Mutating an antibody Fv against a PadR family regulator

The target is a PadR family transcriptional regulator from Nitrospirillum amazonense.

Target sequence: MVRDTIGSFEKLVLSAVHRLAGQGYAVSIVDEIEKRTAQAPNPGAVYATLDRLQKKGFISSRLGEPTAERGGRRKRFYAIEAPGIRAMAAAQEIDRKLWDLAEVTI

Starting Fv, with heavy (H:) and light (L:) chains each numbered sequentially: VH: QVQLQESGPGLVEPSGTLSLTCAVSGGSIEFGAYWTWVRQTPGTGLEWIGEIDDDGDTDYNPSLKSRVTISVDKSKNQFSLKLSSVIAADTAAYYCARKDPDTRSFDYWGQGTLVTVSS VL: DIQMTQSPSSLSASVGDRVSITCRASQNIWYDLNWYQQKPGKAPKLLINAASSLQSGVPSRVSGSGSGTDFTLTISSLQSEDFATYYCQQGGNSPWTFGQGTKVEIK

All structures and binding effects here are model predictions, and experiments might show something different.

The first mutant combines H:Gly32→Asp, H:Asp55→Glu and H:Arg104→Phe, and ranks far worse than the starting design. Originally, H:Arg104 in CDR-H3 forms a salt bridge with the target's Asp51 and hydrogen-bonds to its Gln54, while H:Asp55 bonds to target Asn42 and H:Gly32 grazes target Tyr47. Phenylalanine cannot replace arginine's polar interactions, which is a plausible cost, but the mutant has no reliable pose to inspect.

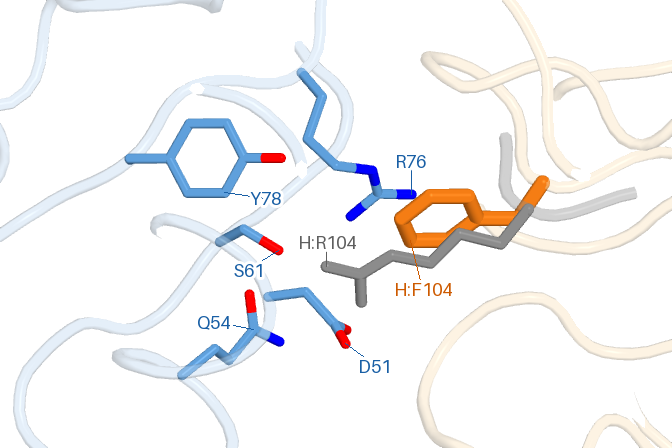
H:Arg104→Phe, with the old side chain gray, the new one orange, and target residues including Asp51, Gln54 and Arg76 blue. The close-ups each come from a single predicted structure, whose polar contacts are dashed; a bond that most other predictions lack is treated as absent in the text.

H:Tyr34→Trp with H:Thr103→Pro is predicted to be deleterious. H:Tyr34 in CDR-H1 hydrogen-bonds to a target helix, at Asp51 and the backbone of Tyr47 and Ala48, whereas H:Thr103 makes only glancing contact. The larger indole may fit poorly, or proline may constrain CDR-H3, and the model is too uncertain to decide.

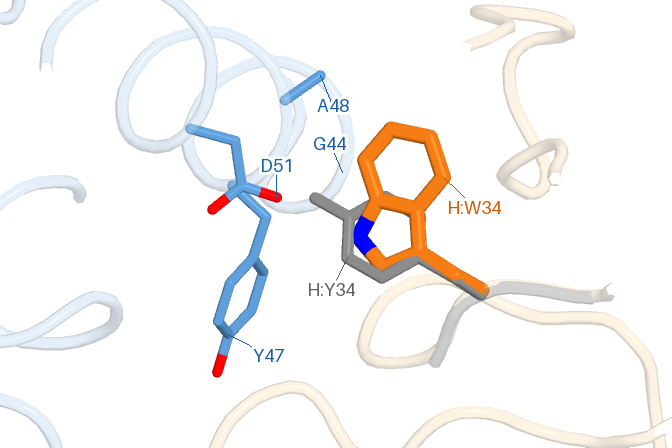
H:Tyr34→Trp laid onto the earlier pose, beside target Tyr47, Ala48 and Asp51.

With H:Asp55→Thr and L:Asp32→His, computed binding goes down sharply. L:Asp32 in CDR-L1 forms a salt bridge with Arg76 on a target strand, and a mostly neutral histidine is a poor substitute for its carboxylate. Threonine might also disturb the CDR-H2 bond to target Asn42, though neither new side chain can be placed confidently.

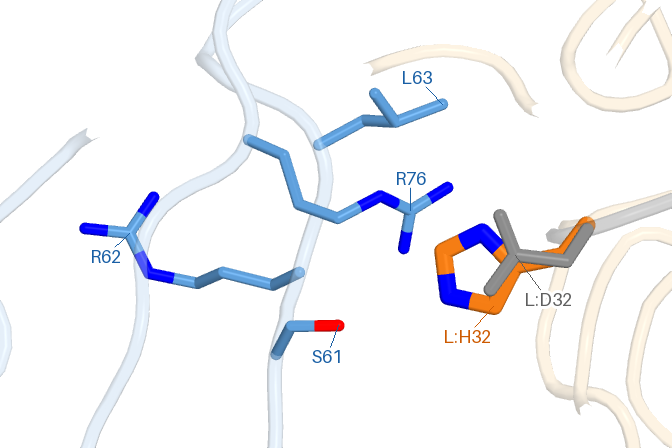
L:Asp32→His near target Leu63 and Arg76.

The mutant carrying H:Phe31→Asp, L:Asp32→Val and L:Gly91→Ser underperforms badly in silico. H:Phe31 originally rests against target Pro43, a nonpolar surface ill suited to aspartate, and L:Gly91 just reaches target Arg76. Valine has no charge to offer that arginine. Without a dependable pose, these explanations remain inferences.

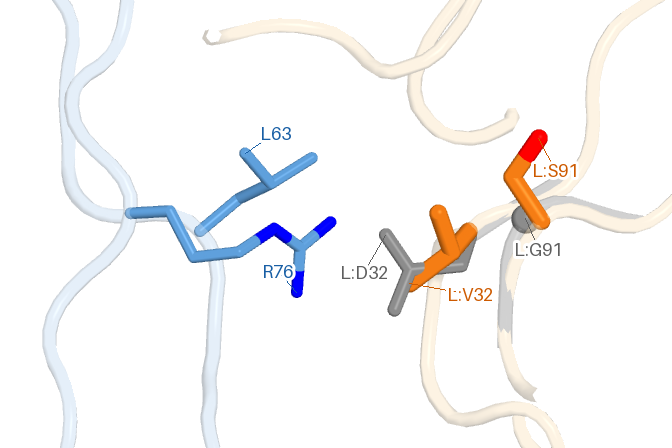
L:Asp32→Val and L:Gly91→Ser overlaid on the earlier pose, with target Leu63 and Arg76.

H:Tyr34→Thr plus H:Arg104→Asp is predicted to bind far worse. Both original residues engage target Asp51. Threonine is probably too short to reach it, and aspartate would turn an attraction into a repulsion, although the mutant's geometry is unresolved.

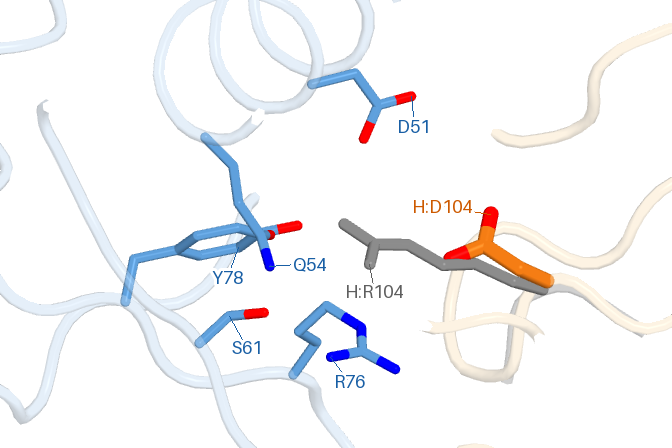
H:Arg104→Asp superimposed on the earlier pose, near target Asp51, Gln54 and Arg76.

Together, H:Asp102→Trp, L:Asp32→Gln and L:Ser94→Asp rank far worse. H:Asp102 lies against target Arg76 and bonds to it through its own backbone, while L:Ser94 brushes target Lys55. No trustworthy complex emerges, but adding bulk beside that arginine while removing its light-chain charge partner could account for the drop.

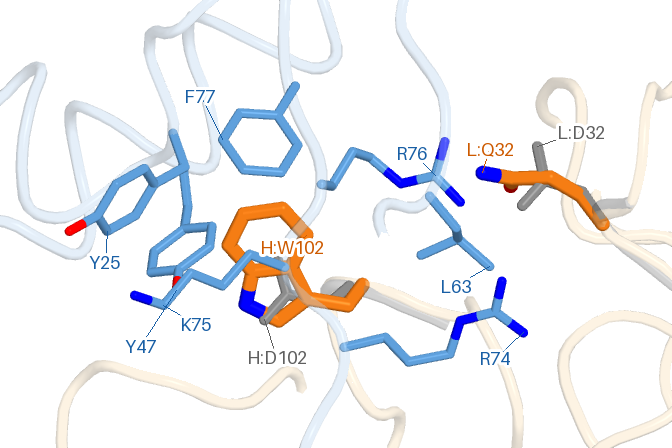
H:Asp102→Trp and L:Asp32→Gln laid onto the earlier pose, among target Tyr47, Lys75 and Arg76.

Pairing H:Asp54→His with L:Asp32→Tyr is predicted to be strongly deleterious. H:Asp54 scarcely meets target Gly44, so losing the salt bridge to target Arg76 seems the likelier cause. Tyrosine can hydrogen-bond but carries no charge, and its placement here is uncertain.

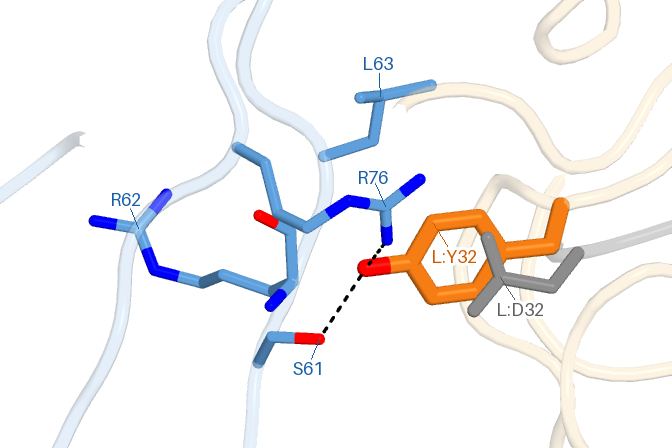
L:Asp32→Tyr beside target Arg62, Leu63 and Arg76.

Computed binding falls steeply with H:Asp59→Tyr, H:Asp102→Glu and L:Ala50→Gln. In the starting design, H:Asp59 skims target Lys55, H:Asp102 meets target Arg76, and L:Ala50 in CDR-L2 sits against target Arg74. Every replacement is larger, so crowding is possible, but no reliable structure shows where.

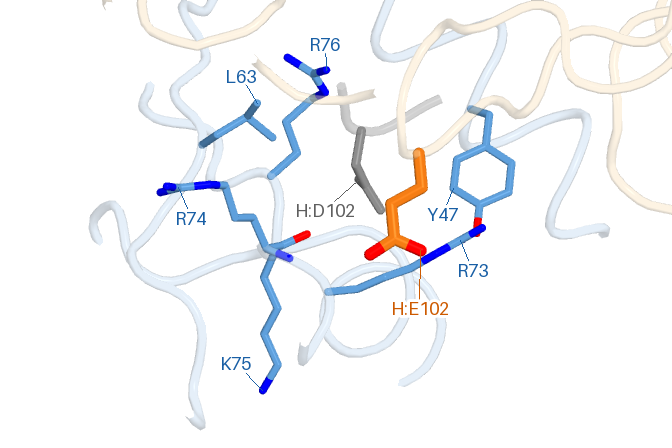
H:Asp102→Glu with target Tyr47, Arg74, Lys75 and Arg76.

H:Tyr34→Thr with L:Ala50→Pro underperforms in silico. Threonine probably gives up tyrosine's bonds to the target helix, and proline may reshape CDR-L2 beside target Arg74. The pose is again uncertain, and the starting sequence remains the working design.

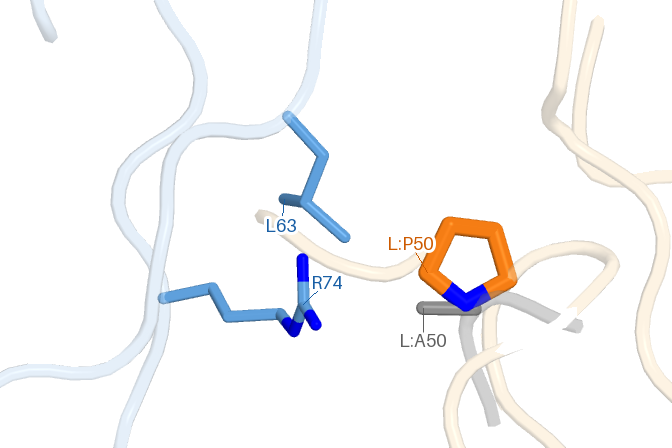
L:Ala50→Pro near target Leu63 and Arg74.

The mutant with H:Tyr34→Arg and H:Asp53→Phe ranks better and becomes the working design. H:Arg34 trades tyrosine's hydrogen bonds for a salt bridge with target Asp51. In CDR-H2, H:Asp53 only grazed target Gly44 and Ala48, whereas H:Phe53 packs against the alanine. Such small residues leave a helix surface that plausibly prefers a hydrophobic neighbor to a carboxylate. Either mutation may supply the gain, which comes despite L:Gly92 losing its backbone bond to target Gln54.

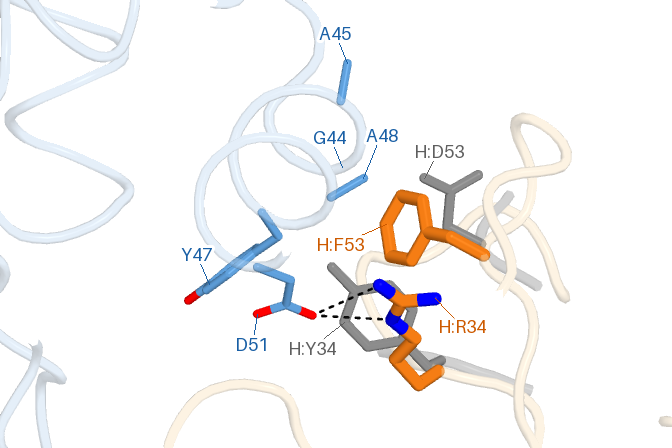
H:Tyr34→Arg and H:Asp53→Phe facing target Gly44, Ala48 and Asp51.

Adding H:Gly32→Val and H:Asp57→Ser is predicted to be beneficial, and both are carried forward. Glycine hardly reached the helix, but H:Val32 settles against target Pro43 and Tyr47. Meanwhile, H:Ser57 gives up a salt bridge with target Arg52 and only brushes target Ala45 and Ala48. The added nonpolar contact may outweigh that loss, though the mutations are not tested separately.

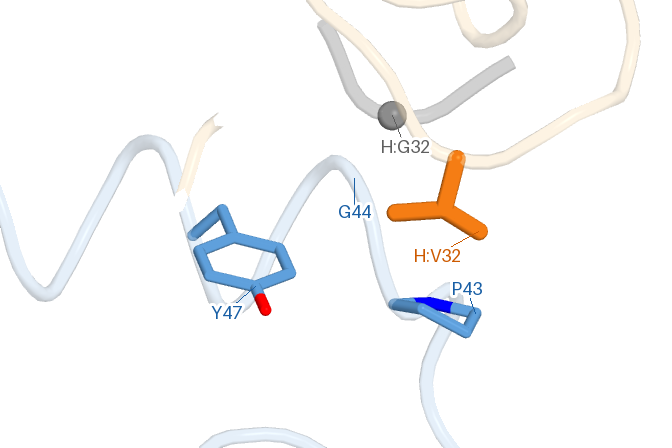
H:Gly32→Val beside target Pro43, Gly44 and Tyr47.

With H:Arg34→Tyr, H:Phe53→Val and L:Asn93→Gln, computed binding goes up, making this the working design. In the preceding design, H:Arg34 had already lost its salt bridge and merely grazed target Ala48. The restored tyrosine bonds again to target Asp51 and the helix backbone, and leans on target Tyr47. H:Val53 covers target Gly44 and Ala48, where phenylalanine had come to cover Gly44 and Tyr47. H:Asp54 also gains a hydrogen bond to target Asn42, while L:Gln93 stays peripheral. A better fit along the helix is the likely explanation.

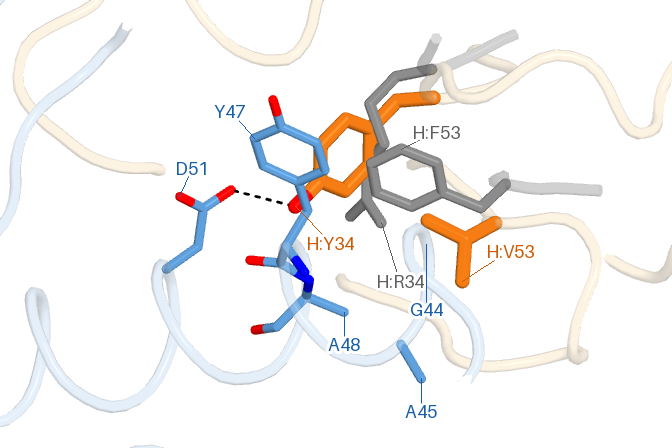
H:Arg34→Tyr and H:Phe53→Val with target Gly44, Tyr47, Ala48 and Asp51.

The combination of H:Phe31→Leu, L:Asp32→Gln and L:Pro95→Lys is predicted to bind far worse. H:Phe31 and L:Pro95 were marginal contacts in the working design, and their replacements make no lasting ones. L:Gln32 still reaches target Arg76, but with a neutral hydrogen bond in place of the salt bridge, which suggests that the charge itself matters. L:Gly92 also loses its bond to target Gln54, which the working design had regained, so a disturbed CDR-L3 may contribute.

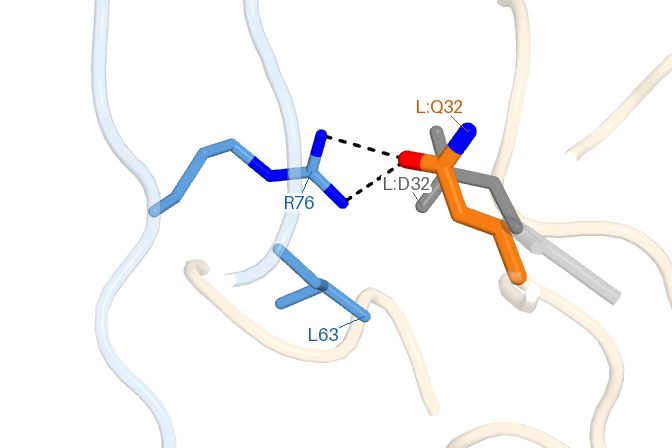
L:Asp32→Gln next to target Leu63 and Arg76.

H:Asp55→Ser with H:Asp102→Glu is predicted to be neutral, leaving the working design unchanged. Serine loosens the contact with target Ala45. Glutamate no longer packs against target Arg76, but keeps aspartate's hydrogen bonds to it and to target Tyr47, which may explain the tolerance. The earlier drop involving H:Asp102→Glu may therefore reflect its companion mutations or the different background.

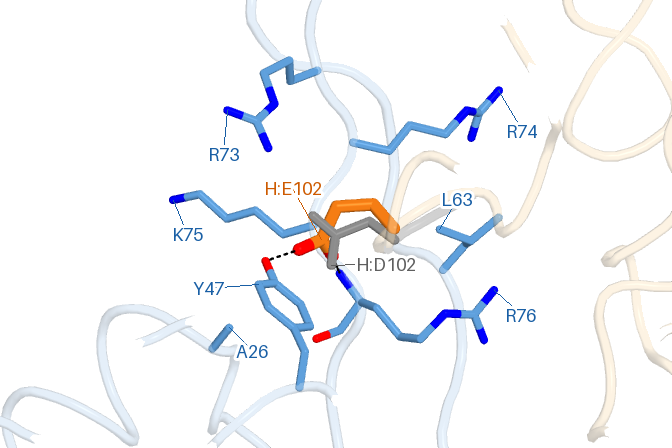
H:Asp102→Glu among target Tyr47, Lys75 and Arg76.

A mutant bearing H:Tyr34→Phe, H:Ser57→Asn and H:Asp102→Pro ranks about the same and is not kept. H:Phe34 loses the hydroxyl's bonds but lies against target Tyr47 and Ala48, while H:Asn57 gains packing with that alanine and a hydrogen bond to target Arg52. H:Pro102 lacks aspartate's side-chain bonds yet preserves the backbone bond to target Arg76. It also meets target Arg74, which L:Ala50 releases. These gains and losses may roughly cancel.

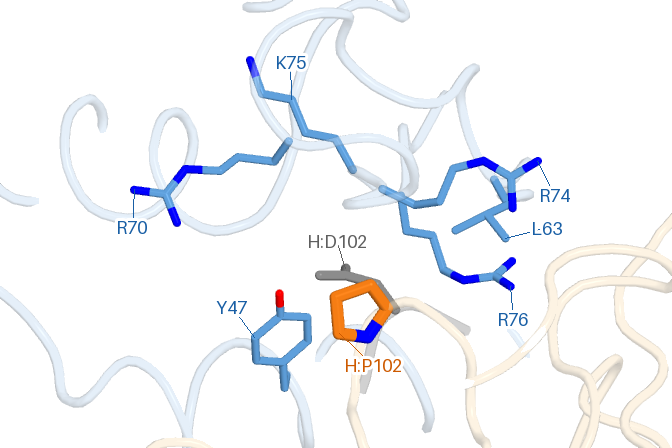
H:Asp102→Pro near target Tyr47, Arg74 and Arg76.

Introducing H:Ser57→Asp, H:Arg104→Tyr and L:Trp96→Thr sends computed binding far down, so the working design stands. H:Arg104 had paired with target Asp51, which L:Trp96 lightly touched. The Fv now adopts a different pose, in which H:Tyr104 only skims target Arg73 and Lys75, L:Thr96 has no stable contact, and H:Asp57 pairs with target Arg74. Since aspartate at H:57 was compatible with the original pose, the other mutations are likelier causes.

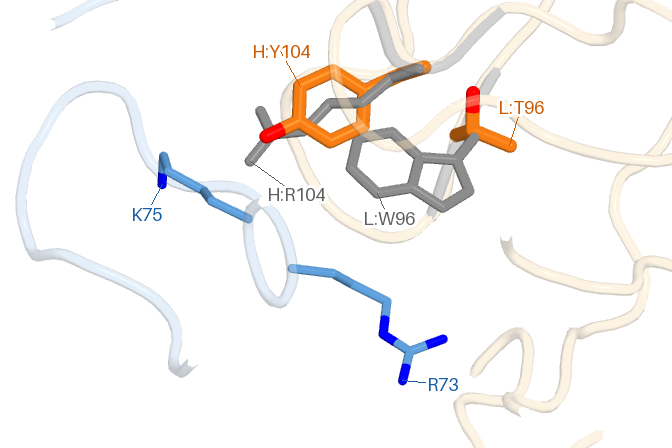
H:Arg104→Tyr and L:Trp96→Thr, with the old binder laid onto the new pose near target Arg73 and Lys75.

The best design overall carries H:Gly32→Val, H:Asp53→Val, H:Asp57→Ser and L:Asn93→Gln. It ranks far better than the start and has a confidently predicted interface.

Final sequence: VH: QVQLQESGPGLVEPSGTLSLTCAVSGGSIEFVAYWTWVRQTPGTGLEWIGEIVDDGSTDYNPSLKSRVTISVDKSKNQFSLKLSSVIAADTAAYYCARKDPDTRSFDYWGQGTLVTVSS VL: DIQMTQSPSSLSASVGDRVSITCRASQNIWYDLNWYQQKPGKAPKLLINAASSLQSGVPSRVSGSGSGTDFTLTISSLQSEDFATYYCQQGGQSPWTFGQGTKVEIK

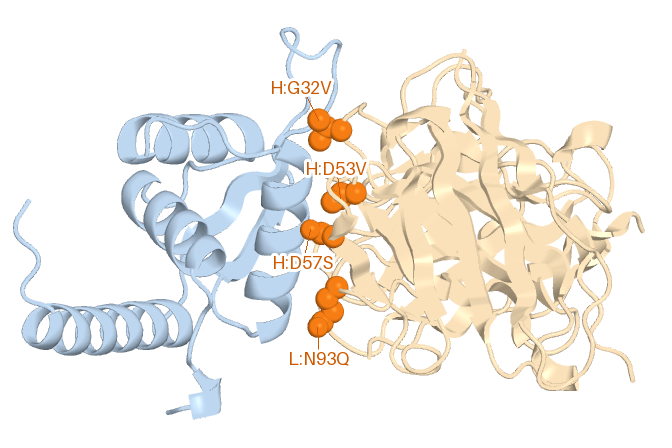
The whole final complex, with the target pale blue, the binder pale orange, and side chains that differ from the start as orange spheres.

Against this target, the predictions favor matched charges alongside nonpolar packing. They favor arginine at H:104 for target Asp51 and Gln54, and aspartate at L:32 for target Arg76. Every mutant replacing either ranks far worse, although each also carries other mutations. Along the target helix from Pro43 to Ala48, they favor hydrophobic side chains such as valine at H:32 and H:53. Tyrosine at H:34 offers both packing and hydrogen bonds there, though phenylalanine and arginine are accommodated in some combinations.

H:102 appears more permissive, with aspartate, glutamate and proline all able to keep the backbone bond to target Arg76, and H:57 does not seem to need its salt bridge. The predictions argue chiefly against neutralizing L:Asp32 or removing the charge of H:Arg104, and more tentatively against threonine or tryptophan at H:34 and against replacing the small L:Ala50 beside target Arg74.